# Mutations in a minibinder against a Campylobacter DUF177 domain protein

The target is a DUF177 domain protein from Campylobacter, possibly a single domain of it. Its site is largely acidic and spans a long loop, neighbouring strands, a helix and the segment that follows. An 89-residue minibinder meets it mainly through its own second strand and first helix.

Target sequence: MKIRFDRLSAIPINFESSIDEVKFSGNIKKFSLNLAKCDGYLTGKLDHICDSCGADIVLNLNEELNLYLSDGIYKDKDDELSNTIEFYNGQIDTDEILISELEAYKSDYFYCDKCKILKGE

Starting binder: QHPPGEKRKFTARLYVRIWNPDKGSYEEKEHYAEIEAPSPEEAVRQARAMFARALVRLRRRHPNIVYAELSVYSEDPEDARRAKELLSQ

Predicted complex (target, then binder):
Amino acid sequence: MKIRFDRLSAIPINFESSIDEVKFSGNIKKFSLNLAKCDGYLTGKLDHICDSCGADIVLNLNEELNLYLSDGIYKDKDDELSNTIEFYNGQIDTDEILISELEAYKSDYFYCDKCKILKGE
Amino acid sequence: QHPPGEKRKFTARLYVRIWNPDKGSYEEKEHYAEIEAPSPEEAVRQARAMFARALVRLRRRHPNIVYAELSVYSEDPEDARRAKELLSQ
Repeated sequence: MKIRFDRLSAIPINFESSIDEVKFSGNIKKFSLNLAKCDGYLTGKLDHICDSCGADIVLNLNEELNLYLSDGIYKDKDDELSNTIEFYNGQIDTDEILISELEAYKSDYFYCDKCKILKGE
Repeated sequence: QHPPGEKRKFTARLYVRIWNPDKGSYEEKEHYAEIEAPSPEEAVRQARAMFARALVRLRRRHPNIVYAELSVYSEDPEDARRAKELLSQ
């Protein structure tokens, strides 16, 4: 779903994006001159690979996402770490957000049942 | 000791080292966030996602980042030890 940043207001608009068995849904509103606020959920099933042995696994997603969306480059303030992603050309694309959030989710370590037992988890 | 599912506070720290070619030296930056999570496993998962998003932004601003490190802290010694173990995987 493509949303023009210049059409956003303080009134949230609903969005929904999906890819395969994964759904990203919620709302987006204007937050400041250069920021939108996205409050949503990432749900469904994501195919992945065990980080120990490489076996195929399925991740069950149930994640609340509270993100800032920056119109262009976001300069982090000193000593702040924020949940901010950048968009360009005045257009928010929720399909692109979905893809980037799946990559962020996969930055953790996930294991198949055999490897969980070996790691004592 | 925490009841199962009780959210508690963790601190995520992002450390970066940046080469400054104009000065011929390294610059260091630290960024912090508080995370509320029911476990060190969930805190580390959230911190890794924040770390990944932040690195995308920081590399655009600072193409000369030479080192980046995520740490997760807690005032609870058991949570702190577990978070450290998870980050060393």

All structures and binding effects described here are computed, and none is measured. Each variant is made from and compared with the working design, the best up to that point.

## 1. E30D+A52G+R60V

In the binder, E30 on strand 2 grazes target D79, and A52 on helix 1 grazes target A104 and S107. Further along that helix, R60 forms a salt bridge with target E86 and a hydrogen bond with Y88.

The variant is predicted to bind worse and is dropped. It has no reliable placement on the target. Lost arginine bonds or a helix loosened by glycine could be responsible.

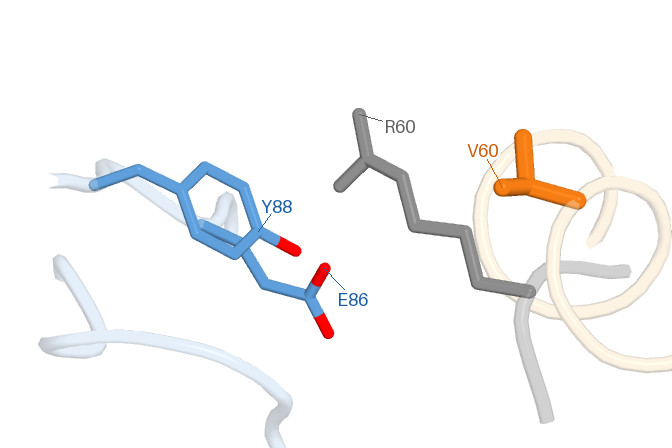
R60V laid onto the earlier pose near target E86 and Y88, with the old side chain gray, the new one orange and target residues blue. In every panel, a dashed line is a polar contact in that particular model; the discussion ignores those that don't recur across predictions.

## 2. A33M

Binder A33, on strand 2, rests against target L81. With methionine, predicted binding is about the same, and alanine stays. The binder adopts a different pose in which M33 touches target E103, perhaps because the longer side chain fits the original arrangement poorly.

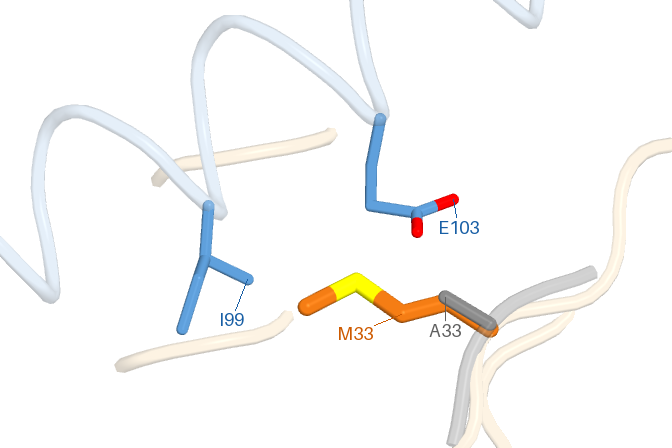
A33M near target I99 and E103, with the old binder laid onto the new pose.

## 3. R53Y+R57K

Both arginines lie on binder helix 1. R53 touches target L67 and I85, hydrogen-bonds to N83 and pairs with E101. Binder R57 touches target Y74, T84 and E86, pairs with D76 and bonds to the S82 and T84 backbone.

Predicted binding worsens, so both arginines remain. The new contacts are uncertain, but tyrosine lacks the charge and lysine offers fewer hydrogen bonds, either of which may matter.

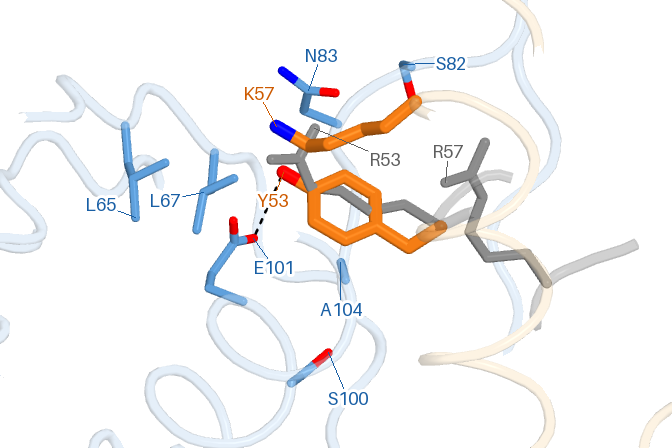
R53Y+R57K with target L67, S82, N83 and E101.

## 4. H31L

On binder strand 2, H31 lies against target E80 and L81 and hydrogen-bonds to the E80 backbone.

This variant is predicted to bind far better and becomes the working design. L31 gives up the hydrogen bond but contacts target D76 and D79 as well as E80 and L81. A broader fit against the loop probably outweighs both that loss and a lost salt bridge between binder R82 and target E121.

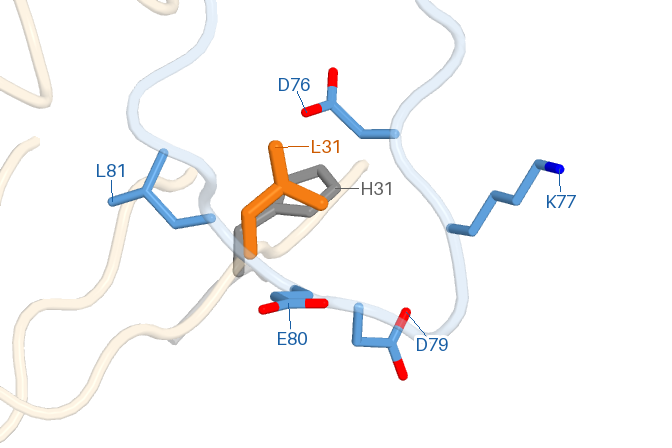
H31L beside target D76, D79, E80 and L81.

## 5. R61E

Binder R61, late in helix 1, leans on target K75. The charge reversal is predicted to bind worse and is set aside. E61 makes no stable contact, and binder R53 and R57 lose their packing against target L67 and T84, respectively. Other contacts form, however, so the cause is unclear.

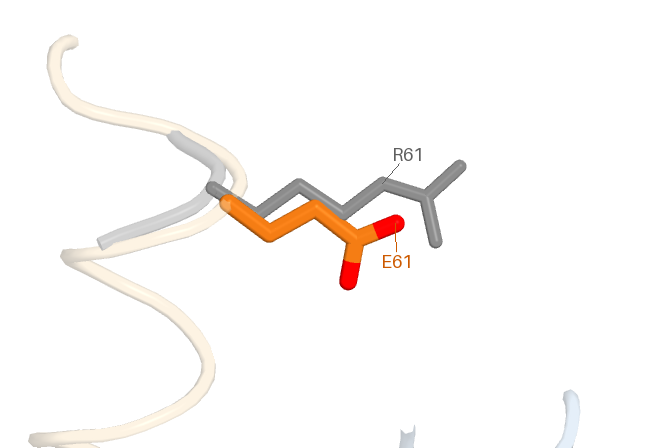
R61E, with the old binder laid onto the new pose.

## 6. L31M

Binder L31 sits against target D76, D79, E80 and L81. Methionine leaves predicted binding essentially unchanged, and leucine is retained. M31 reaches the same residues, suggesting that either nonpolar side chain can cover this surface.

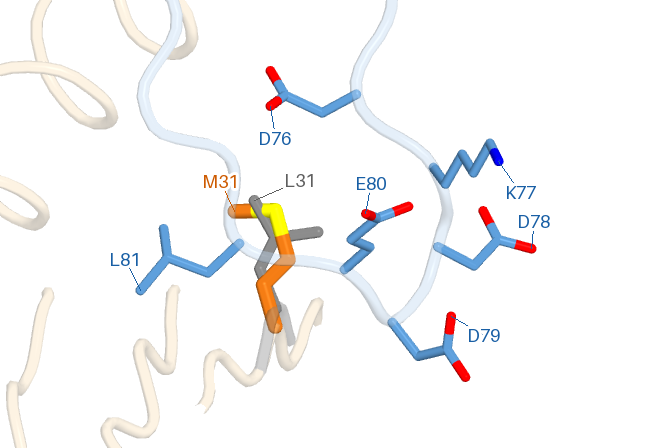
L31M beside the target loop from D76 to L81.

## 7. A37R+E41R

Neither A37 on binder strand 2 nor E41 on helix 1 has a lasting contact with the target.

The pair is predicted to bind far better and is carried forward. R37 hydrogen-bonds to target N66 and the E64 backbone. R41 forms salt bridges with target D108 and E121 and bonds to the Y109 backbone. Elsewhere, binder K7 pairs with target E64, and binder R53 bonds to target S100. Long, positive side chains plausibly suit these acidic patches, though their separate contributions are unresolved.

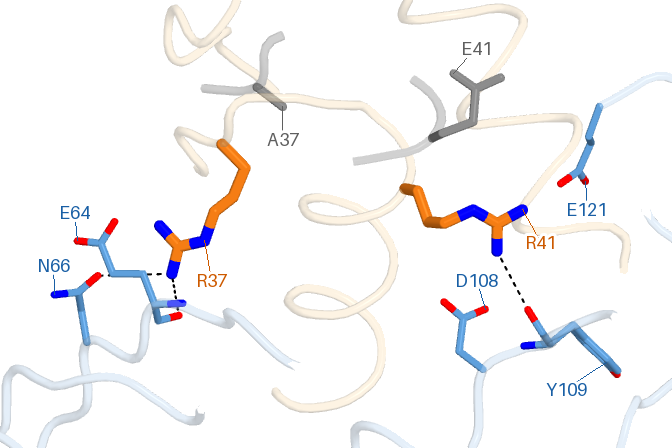
A37R+E41R with target E64, N66, D108, Y109 and E121.

## 8. L14Y+E42D

L14 on binder strand 1 touches target L81, while E42 on helix 1 sits near the like charge of target E63.

The variant is predicted to bind far worse and is discarded. Y14 still meets L81 and D42 remains near E63, while binder L31 loses target D79. The bulkier ring may disturb the loop packing, but these modest changes do not explain so large a decline.

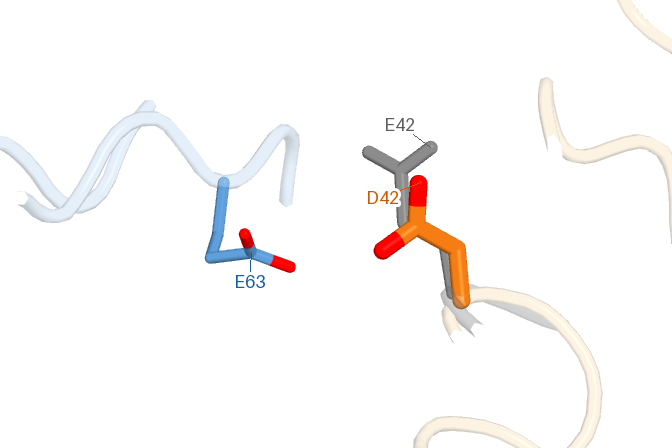
E42D beside target E63.

## 9. E30F+R45K+R53E

Binder E30 only brushes target D79. On helix 1, R45 pairs with target E63 and D108 and touches Y105, while binder R53 engages target I85, S100 and E101.

Predicted binding is far worse, and the working design stands. No dependable bound arrangement emerges. R53E would put a negative charge beside target E101, a likely penalty, although the other mutations may contribute.

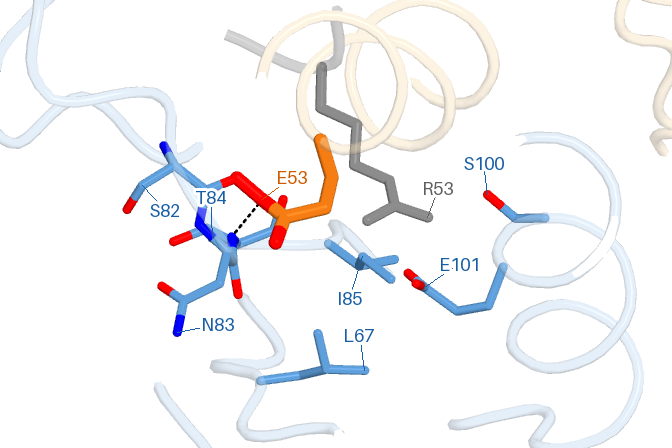
R53E with target N83, I85, S100 and E101.

## 10. L14M+E42Q+R61E

Binder L14 contacts target L81, binder E42 lies near target E63, and binder R61 now only skims target K75 and D76.

This combination is predicted to bind better and becomes the working design. M14 keeps the L81 contact, Q42 hydrogen-bonds to E63, and E61 grazes K75. The neutral amide probably turns a repulsion into an attraction. R61E was unfavorable alone and may simply be tolerated here.

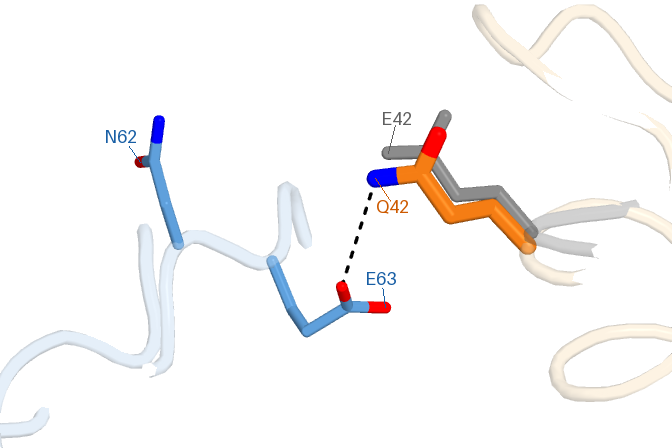
E42Q beside target N62 and E63.

## 11. L31H+R37A

Binder L31 covers target D79, E80 and L81, and binder R37 bonds to target E64 and N66.

Restoring the starting residues worsens predicted binding, so neither is kept. H31 retains the loop contacts and adds a bond to the E80 backbone, whereas A37 has no stable contact. The added bond apparently cannot make up for removing leucine and arginine together.

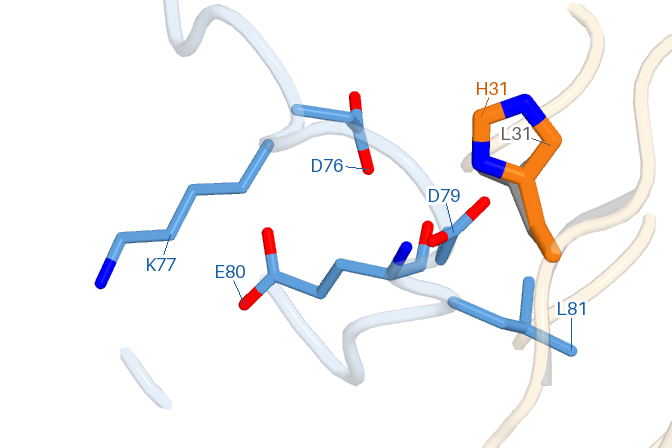
L31H beside target D79, E80 and L81.

## 12. R57A+L58V+E61D

On binder helix 1, R57 engages target Y74, D76, E86 and the S82 and T84 backbone. Binder L58 and E61 lightly touch target D76 and K75, respectively.

The variant is predicted to bind far worse and is rejected. A57 only grazes Y74 and D76, V58 remains marginal, and D61 gains a salt bridge with K75. Loss of the arginine network is the likeliest cause, though it is not isolated.

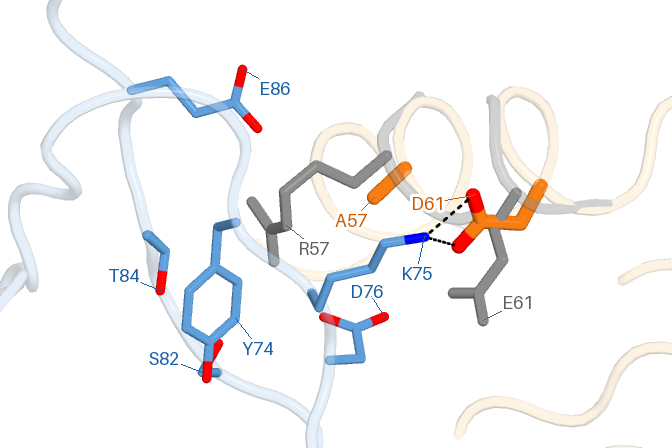
R57A+E61D with target Y74, K75, D76, S82, T84 and E86.

## 13. K7L+K29R

K7, in a binder loop, forms a salt bridge with target E64, as K29 on strand 2 does with target D78.

Predicted binding holds about level, and both lysines stay. L7 loses its partner, while R29 keeps D78 and adds bonds to the target backbone at D76 and K77. The changes may offset each other, or each may matter little.

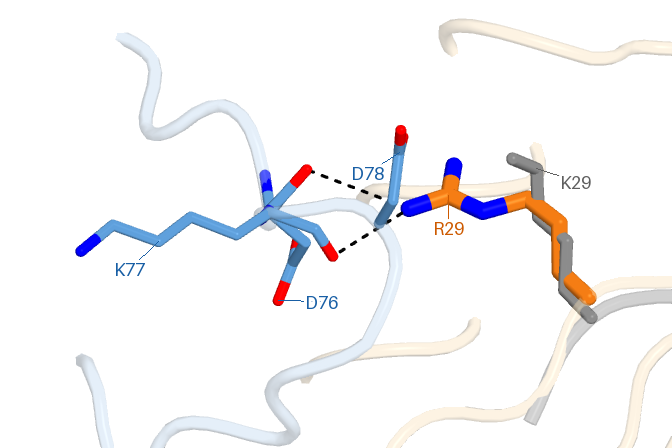
K29R beside target D76, K77 and D78.

## 14. R37A+M50L+E61R

Binder R37 bonds to target E64 and N66. On helix 1, M50 lies along target L81, S82 and N83, and binder E61 brushes target K75.

The result is far worse predicted binding, and no mutation is adopted. A37 loses the arginine's contacts, L50 loses S82, and R61 touches target I73. Salt bridges from binder K7 to target E64 and from binder R41 to target D108 also disappear. Branched leucine may follow the loop less closely than methionine, compounding the loss at position 37.

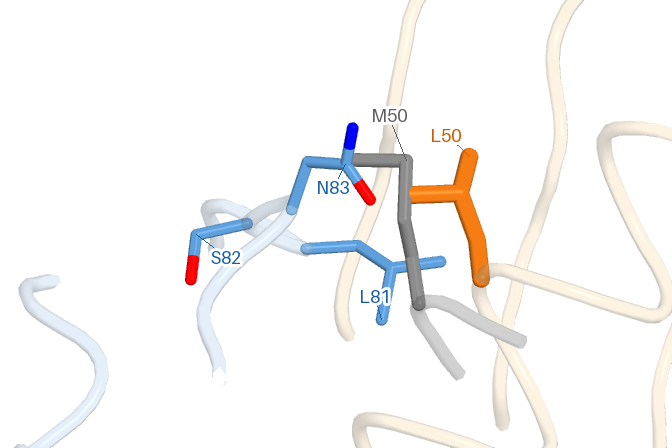
M50L beside target L81, S82 and N83.

## 15. M14L+L31H+R37A

Binder M14 and L31 both contact target L81, with L31 also covering D79 and E80. Binder R37 holds target E64 and N66.

This variant is predicted to bind far worse and is dropped. L14 still touches L81, H31 bonds to the E80 backbone, and A37 has no stable partner. Only M14L separates it from variant 11, so the steeper decline suggests that methionine fits better at position 14, although the contacts do not show why.

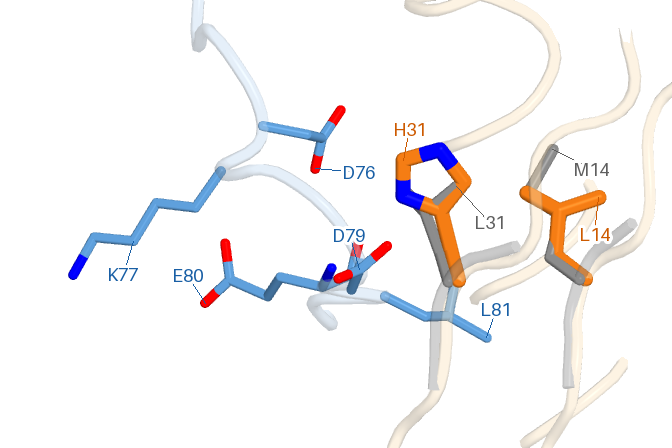
M14L+L31H with target D79, E80 and L81.

## 16. A49L+L58R

On binder helix 1, A49 and L58 make only glancing contact with target A104 and D76, respectively.

The variant is predicted to bind worse and is not kept. L49 now rests on A104, and R58 lies against D76 and bonds to the target backbone at K77 and E80. Binder R57 loses its contact with target E86, so the larger side chains may disturb existing interactions, but the contacts give no clear explanation.

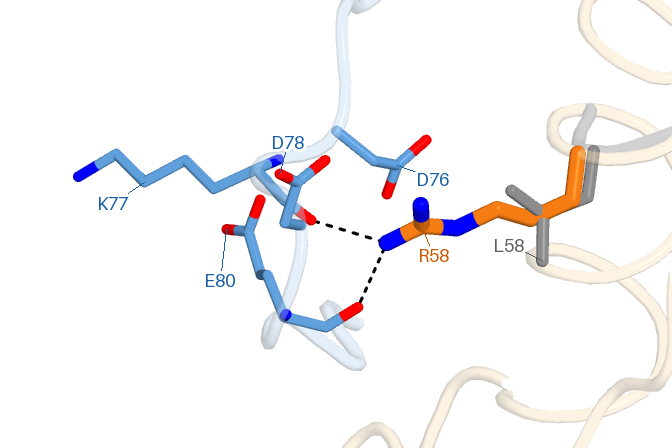
L58R beside target D76, K77, D78 and E80.

## The best design

Variant 10 is the best overall and is predicted to bind far better than the start, with a confidently modelled interface. It carries L14M+H31L+A37R+E41R+E42Q+R61E.

Final binder: QHPPGEKRKFTARMYVRIWNPDKGSYEEKELYAEIERPSPRQAVRQARAMFARALVRLRREHPNIVYAELSVYSEDPEDARRAKELLSQ

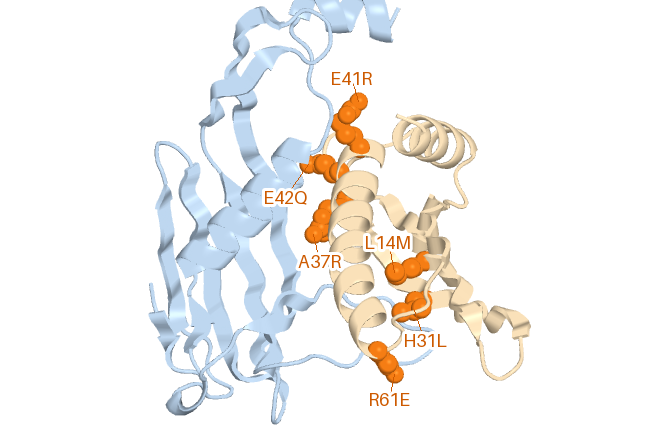
The final complex, with the target pale blue, the binder pale orange and side chains that differ from the start as orange spheres.

## What this target wants from a binder

The predictions favor nonpolar side chains around target L81: methionine at binder positions 14 and 50, and leucine or methionine at 31. Alanine suffices at 33, beside the backbone hydrogen bonds from binder Y32 to target D79 and L81.

Around this patch, they favor arginine at binder positions 37, 41, 45, 53, 57 and 60, where it reaches acidic side chains or the target backbone, and neutral glutamine at 42, opposite target E63. These preferences, like that at 50, rest on combined mutations and are less certain than the one at 31.

The computed results argue against acidic residues at binder positions 42 and 53, histidine at 31 and shortening the interface arginines, and possibly against tyrosine at 14 or added bulk at 49 and 58. Extra contacts alone do not ensure better predicted binding.